Side-chain replacements in a minibinder against a Meloidogyne javanica PH domain

The surface covered by this binder lay on a PH domain-containing protein from Meloidogyne javanica. It combined a largely hydrophobic patch of strands with neighbouring helices and was bordered by lysines and arginines. Both structures and binding effects here are model predictions, so experiments might show something different.

Target sequence: MSSLIKEGFIQRYKAGFLISNKWKSNYVVLYSDSTLAFFNNRGDGRPVETIYLKNVVPYTCVGFMCDRMPVRRPSLPQGVAVQRLVGIGMDPQASKVHWILFPSEQIL

Starting binder, 63 residues: MESLKSVLLKYLLEDQKNPENADEIIALIGEDEFGISVEEVRKFLKENGKEEALKYFEKIVKS

Computed backbone of the complex, before any changes:
């Protein structure tokens, strides 16, 4: 049985749209079955992305370990420490990666 | 009580098989949940190991 464990705002990297602004706010929900659901806005009824974390833990790196992934991590915004970064690789070659920045107390 | 970051990190830690990634996860939990610099947590891990670091975090919460 799946239940909501935690939810909150993060920034997710959006590549290939425009040369500028690469980080977009998403609302995420973590469920007990390891589903991580991403929404464009809090309160949206349908996620824009869903990840079953259980299948991708081996390909997921955090902090400075993101530099050890088989692909280059994105540039971080000015003043943002790599400690806020998680790279969720979707396969062993990291052909697709969901890059997430956790908020700091300075985001608002 | 726990931030989304800490909850996710703890989930990733449970099934983590890469010891370097596990150490970085623990360092980030230490920083996020307990305000301990990642450098201090990394030093503690090197000297004491993963299990002792997690016990240390519990003691800080209760003090």
């Amino acid at each position: 049985m799946s239940s909501l464990i935690k939810e909150g705002f993060i920034q997710r990297y959006k590549a290939g749209f425009l040369i500028s602004n690469k980080w977009k706010s998403n609302y995420v929900v973590l469920y007990s079955d390891s589903t991580l659901a991403f929404f464009n806005n809090r309160g949206d009824g349908r996620p824009v992305e869903t990840i079953y974390l259980k299948n991708v833990v081996p390909y997921t790196c955090v902090g400075f370990m993101c530099d050890r992934m088989p692909v280059r991590r994105p540039s971080l915004p000015q003043g943002v420490a790599v400690q806020r970064l998680v790279g969720i690789g979707m396969d062993p070659q990291a052909s697709k990666v969901h890059w997430i920045l956790f908020p700091s107390e300075q985001i608002l | 009580m726990e931030s989304l970051k800490s909850v996710l990190l703890k989930y990733l830690l449970e099934d983590q098989k890469n010891p370097e990634n596990a150490d970085e996860i623990i360092a980030l939990i230490g920083e996020d949940e307990f305000g301990i610099s990642v450098e201090e947590v990394r030093k503690f891990l090197k000297e004491n190991g993963k299990e002792e670091a997690l016990k240390y975090f519990e003691k800080i919460v209760k003090s």

The binder's first helix lay along target Lys6, Val28, Ser34, Thr60 and Phe102, while its second covered the target stretch from Val62 to Arg68. Each variant was compared with the parent, meaning the best design up to that point.

1. Replacing binder lysine 5 with phenylalanine and asparagine 21 with glutamine was predicted to improve binding, and this variant became the parent. Phe5 gave up a hydrogen bond to the backbone of target Gln83 but met Arg84 as well as Phe102, both suitable partners for an aromatic ring. Gln21 kept the backbone hydrogen bonds to target Thr60 and Val62 and also reached Cys61. Binder Asp32 gained a salt bridge to target Arg84. The two replacements' contributions could not be separated.

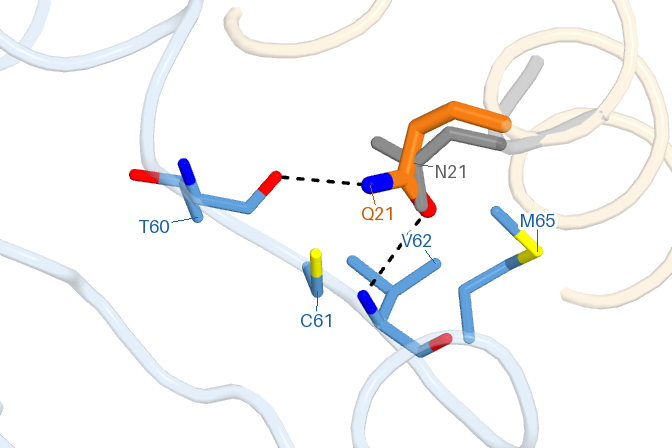
Asparagine 21 to glutamine beside target Thr60, Cys61, Val62 and Met65, with the old side chain gray, the new one orange and target residues blue. Each close-up shows one of several predicted models, with close polar atoms joined by dashes; some don't hold up in repeat predictions, and the text doesn't count them.

2. Binder leucine 4 to aspartate, phenylalanine 5 to valine and leucine 8 to serine ranked far worse, with no reliable bound arrangement. All three original side chains had touched target Phe102, and Leu4 had also covered Val28. Smaller or polar groups probably left this hydrophobic patch poorly covered.

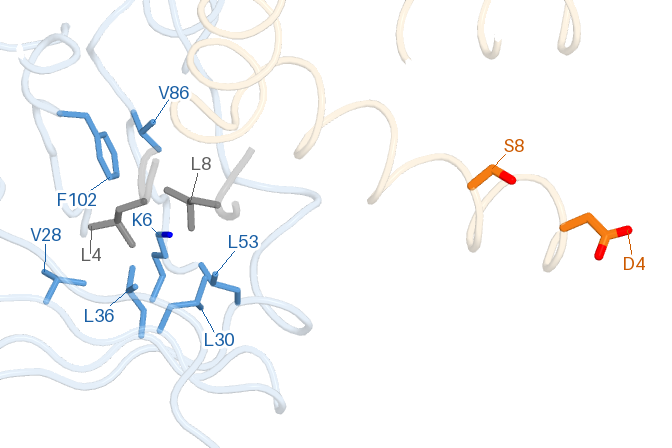
Leucine 4 to aspartate and leucine 8 to serine, overlaid on the parent's pose near target Val28, Leu53 and Phe102.

3. With binder methionine 1 changed to alanine and glutamate 31 to leucine, predicted binding was greatly reduced and the placement became uncertain. The old residues had only grazed target Lys6 and Gln83, respectively, so the contacts did not explain the loss.

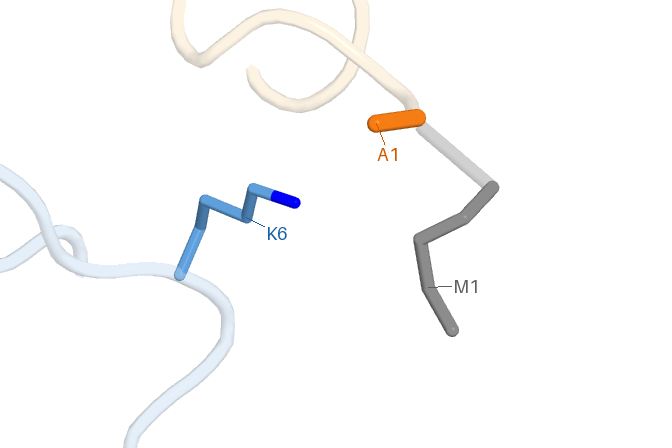
Methionine 1 to alanine near target Lys6.

4. Binder glutamine 21 to phenylalanine with aspartate 32 to tyrosine gave a poorer predicted binder. Tyr32 made new hydrogen bonds to the backbone of target Pro103 and Glu105, and binder Glu31 took over the salt bridge to target Arg84. However, Phe21 could not keep glutamine's hydrogen bonds, and binder Glu24 and Ile25 left target Val62. A loosened second helix may have outweighed the gains.

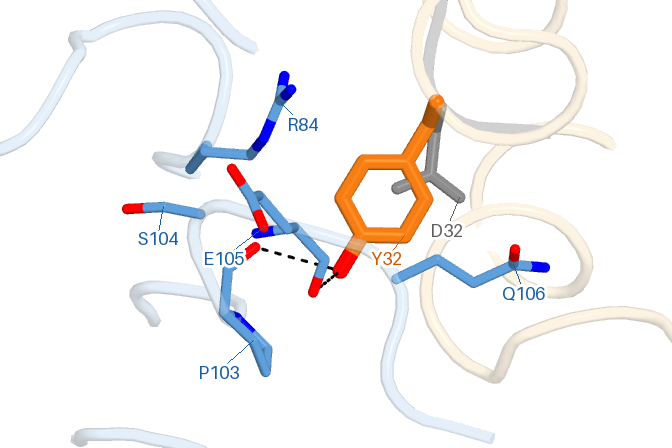
Aspartate 32 to tyrosine among target Arg84, Pro103, Glu105 and Gln106.

5. Binder tyrosine 11 to glutamate, aspartate 15 to tyrosine and lysine 50 to proline ranked better, and all three were carried forward. Glu11 traded contact with target Leu30 for a hydrogen bond to Ser34. Where Asp15 had made no lasting contact, Tyr15 rested against target Lys54 and Val57, plausibly extending the buried surface. Position 50 stayed out of the interface. No one replacement could be credited.

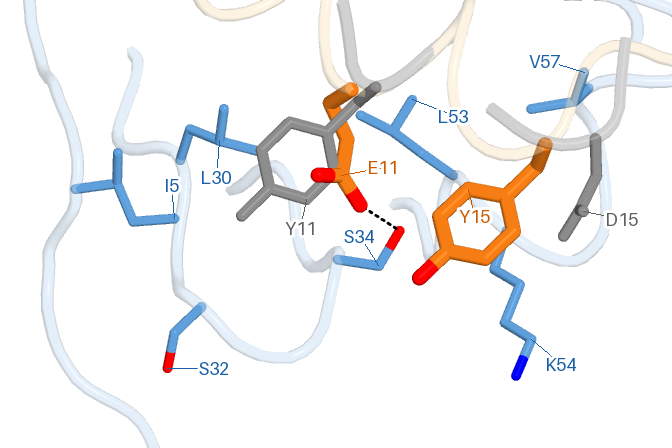
Tyrosine 11 to glutamate and aspartate 15 to tyrosine near target Leu30, Ser34, Lys54 and Val57.

6. Binder leucine 12 to glutamine was predicted to impair binding severely. Leu12 had sat against target Thr60, whereas the variant had no dependable docked position. With target Leu53, Val57 and Val62 nearby, the site was probably too hydrophobic for an amide.

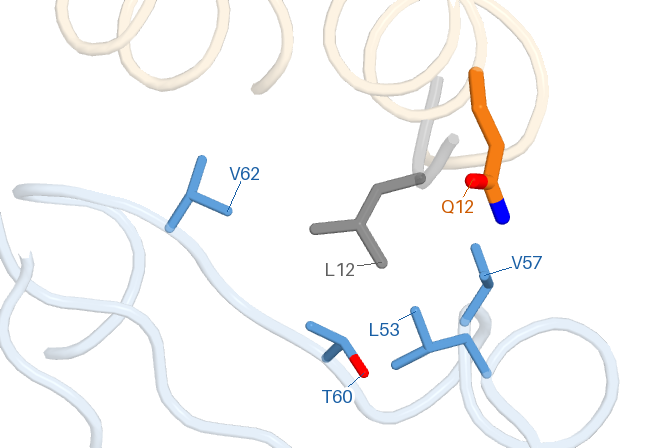
Leucine 12 to glutamine, overlaid on the parent's pose near target Leu53, Val57, Thr60 and Val62.

7. Changing binder leucine 4 to methionine left predicted binding essentially unchanged, so leucine stayed. Met4 lost target Gly8 but still touched Lys6, Glu7, Val28 and Phe102. A flexible hydrophobic side chain of similar size apparently served equally well.

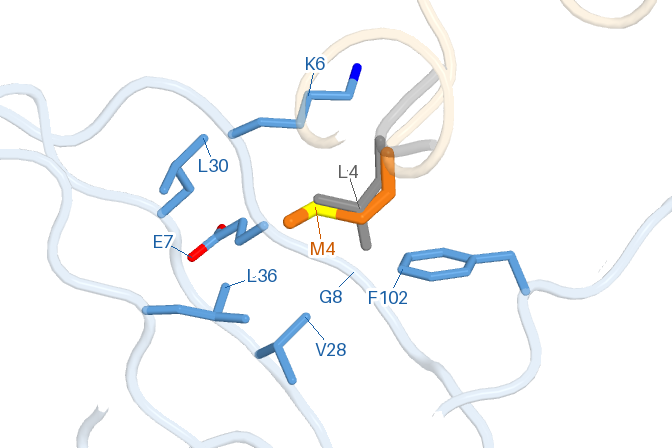
Leucine 4 to methionine beside target Lys6, Gly8, Val28 and Phe102.

8. Binder valine 61 to lysine produced a better predicted binder and the next parent. Neither side chain, on the fourth helix, made sustained contact with the target. Binder Gln21 regained a hydrogen bond to the backbone of target Val62, but the contacts did not show why this distant replacement helped.

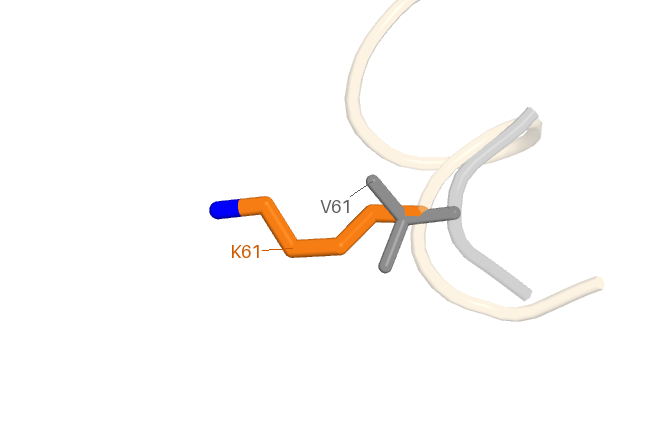
Valine 61 to lysine, with no target residue close enough to draw.

9. Binder methionine 1 to phenylalanine, phenylalanine 5 to isoleucine and glutamine 16 to leucine ranked much worse, and no convincing complex emerged. Met1 had only brushed the target, while Phe5 had met target Arg84 and Phe102, and Gln16 had touched target Val57. Losing the ring at position 5 was one possible cause.

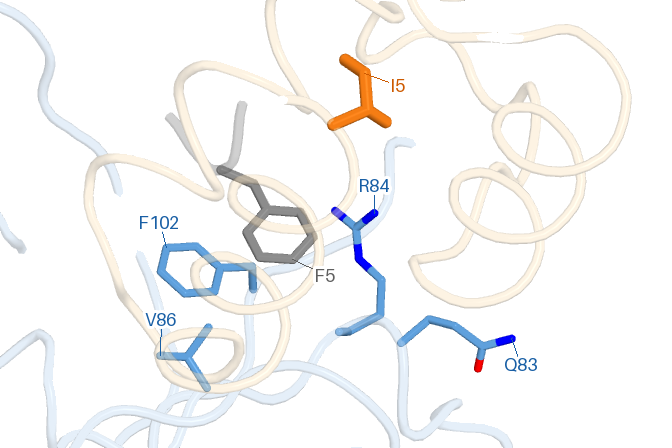
Phenylalanine 5 to isoleucine, overlaid on the parent's pose near target Arg84, Val86 and Phe102.

10. For binder valine 7 to arginine, glutamine 21 to tryptophan and glutamate 31 to aspartate, predicted binding was sharply reduced, with no trustworthy pose. Arginine may have been repelled by target Lys6, which Val7 had touched. Tryptophan may have been too bulky for Gln21's place by target Cys61 and Met65. Glu31 had been marginal to the interface.

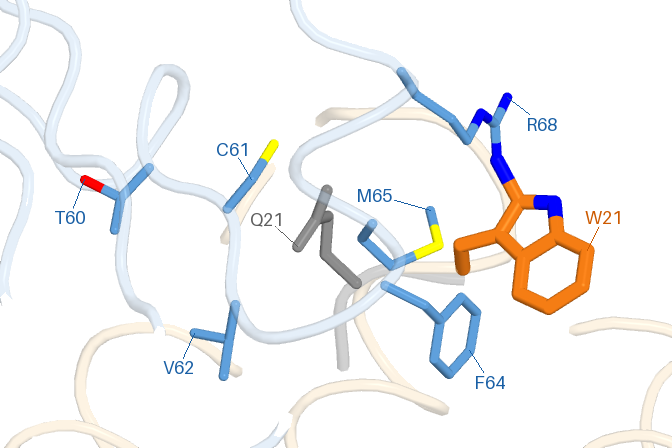
Glutamine 21 to tryptophan near target Cys61, Val62 and Met65.

11. Binder glutamine 16 to tyrosine with glutamate 24 to glutamine made a much poorer predicted binder. Tyr16 stayed on target Val57 and added a hydrogen bond to the Thr60 backbone. Gln24 kept target Phe64 and Met65 but lost Val62, as did binder Ile25. Thinner coverage of that valine may have contributed, though either replacement could have been responsible.

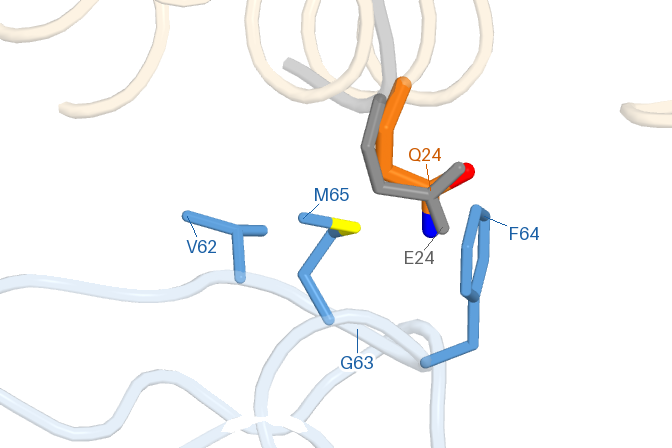
Glutamate 24 to glutamine beside target Val62, Phe64 and Met65.

12. Binder glutamate 2 to methionine, glutamine 21 to valine and isoleucine 25 to valine ranked about level with the parent and were not kept. Position 2 bonded to target Lys6 through its backbone, which methionine preserved, and Val25 still reached target Val62. Val21 retained only target Cys61, while binder Gln16 gained a hydrogen bond to the backbone of target Val57. Gln21's own hydrogen bond therefore seemed dispensable in this combination.

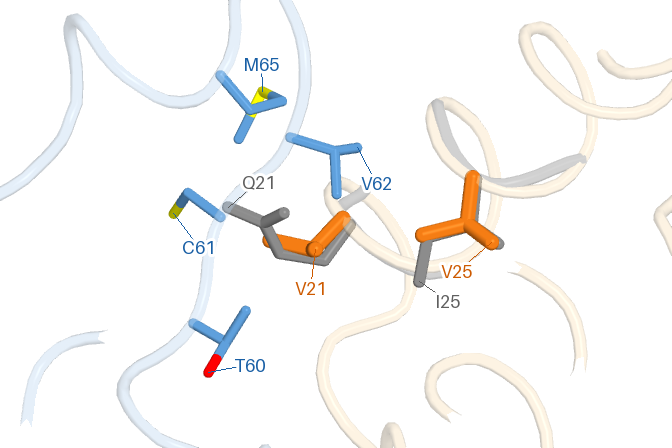
Glutamine 21 to valine and isoleucine 25 to valine near target Cys61, Val62 and Met65.

13. Predicted binding was about the same after binder glutamate 11 to asparagine and leucine 28 to valine, and the parent stood. Asn11 still hydrogen-bonded to target Ser34, suggesting that no charge was needed there. Val28 kept leucine's hydrophobic character and its contacts with target Val62 and Gln83.

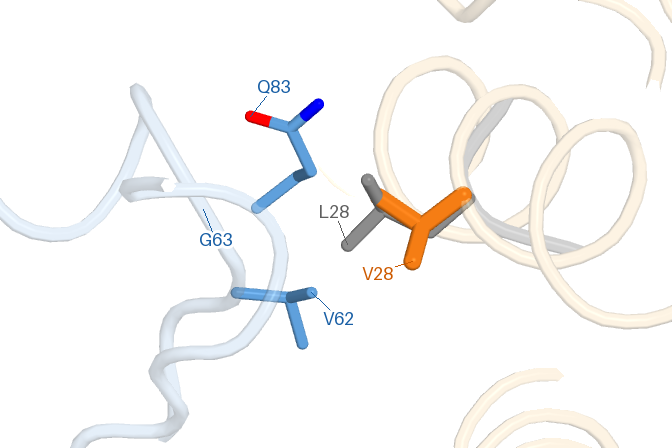
Leucine 28 to valine beside target Val62 and Gln83.

14. Binder leucine 12 to tyrosine ranked far worse. The ring met target Leu53 and Val57 instead of Thr60, and the binder shifted on the target. Together with the glutamine result, this suggested a site suited to a medium-sized, nonpolar side chain.

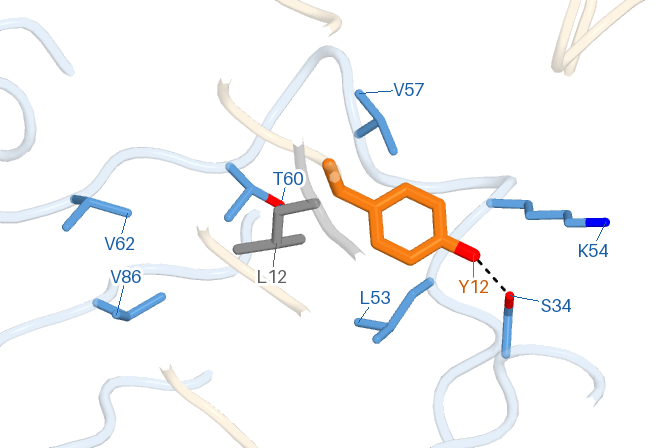
Leucine 12 to tyrosine among target Leu53, Val57 and Thr60.

15. Binder phenylalanine 5 to glycine plus leucine 8 to glutamate was predicted to impair binding heavily, leaving the docking unresolved. Glycine removed the ring from target Arg84 and Phe102 and may have weakened the helix. Glutamate brought a charge to where Leu8 had met target Leu36 and Phe102, probably a costly place to bury one.

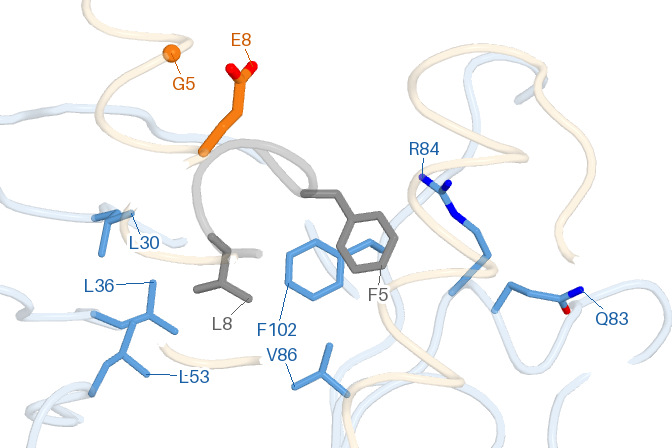
Leucine 8 to glutamate and phenylalanine 5 to glycine, overlaid on the parent's pose near target Leu36, Arg84 and Phe102.

16. Binder leucine 28 to serine greatly reduced predicted binding, and no credible pose remained. Leu28 had covered target Val62 and Gln83. Since valine had been tolerated, serine was probably too small and polar to shield that spot.

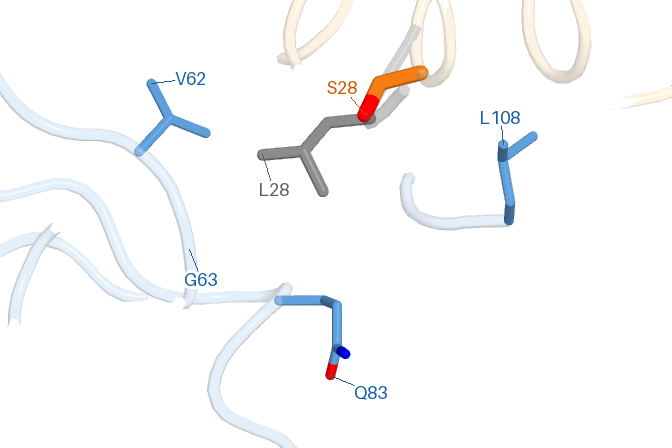
Leucine 28 to serine near target Val62 and Gln83.

17. Binder phenylalanine 5 to valine, this time alone, ranked worse. Val5 touched target Phe102 and Pro103 but not Arg84. Binder Asp32 lost its salt bridge to that arginine, and binder Leu4 left target Phe102, so the ring may have supported neighbouring contacts. The milder loss suggested that the replacements at positions 4 and 8 had added to the damage in variant 2, although the parent differed.

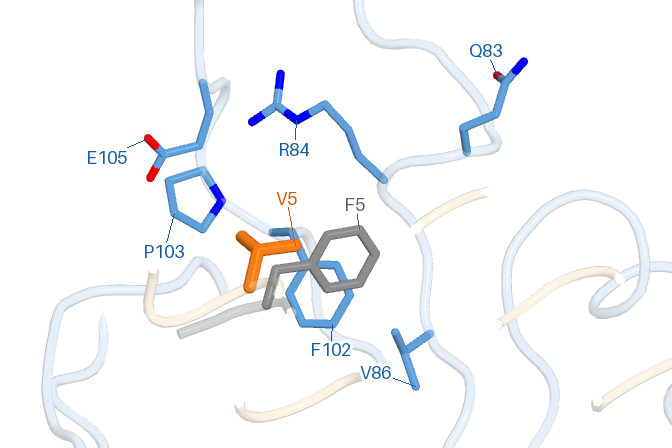
Phenylalanine 5 to valine near target Arg84, Phe102 and Pro103.

18. Binder leucine 8 to alanine, glutamate 20 to arginine and glutamate 24 to tyrosine yielded a far poorer predicted binder with no settled placement. Alanine probably left a gap over target Leu36 and Phe102. Arg20 put positive charge near target Arg68, and Tyr24 may have crowded target Val62, Phe64 and Met65, where glutamate had fitted.

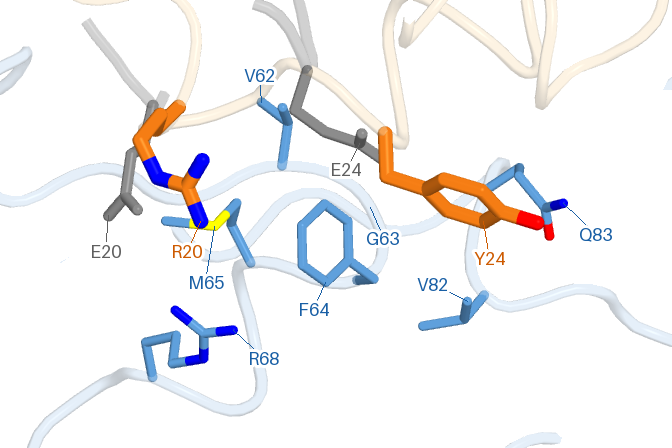
Glutamate 24 to tyrosine and glutamate 20 to arginine, overlaid on the parent's pose near target Val62, Phe64, Met65 and Arg68.

19. Binder glutamate 2 to tyrosine, glutamine 16 to leucine and leucine 28 to tyrosine ranked much worse, without a well-defined complex. Position 2 had relied on its backbone, so likelier causes were Leu16 beside target Val57 or an oversized Tyr28 against target Val62 and Gln83. Neither was tested alone.

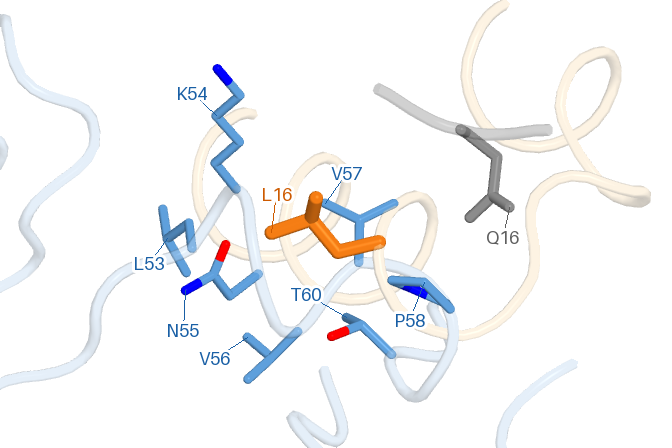
Glutamine 16 to leucine, overlaid on the parent's pose near target Lys54, Val57 and Thr60.

The best design was variant 8, which ranked far better than the start and had a confidently predicted interface. It carried lysine 5 to phenylalanine, tyrosine 11 to glutamate, aspartate 15 to tyrosine, asparagine 21 to glutamine, lysine 50 to proline and valine 61 to lysine.

Final binder: MESLFSVLLKELLEYQKNPEQADEIIALIGEDEFGISVEEVRKFLKENGPEEALKYFEKIKKS

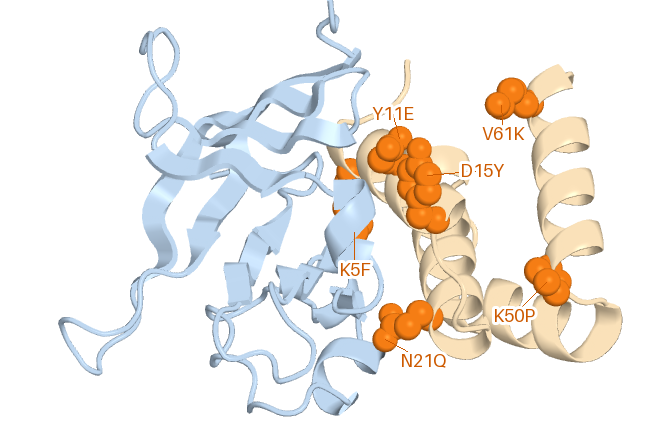
The whole final complex, with the target pale blue, the binder pale orange and side chains that differ from the start as orange spheres.

Overall, the predictions favored hydrophobic cover for two parts of this target. Around target Val28, Leu36 and Phe102, that meant leucine or methionine at binder position 4, leucine at 8 and phenylalanine at 5, which also reached target Arg84. Around target Thr60 and Val62, it meant leucine at binder position 12 and leucine or valine at 28, with isoleucine or valine at 25.

At the edges, the evidence came from combined replacements. The predictions favored a hydrogen-bonding residue at binder position 11 for target Ser34, tyrosine at 15 for target Lys54 and Val57, and a modest side chain such as glutamine or valine at 21 for target Cys61. They also favored keeping binder Glu24 by target Val62 and Asp32 by target Arg84. The clearest things to avoid were a polar or bulky residue at binder position 12, a small polar one at 28 and loss of the ring at 5. Small or charged residues at 4 and 8, and aromatic rings at 21, also appeared only in poorer predicted binders.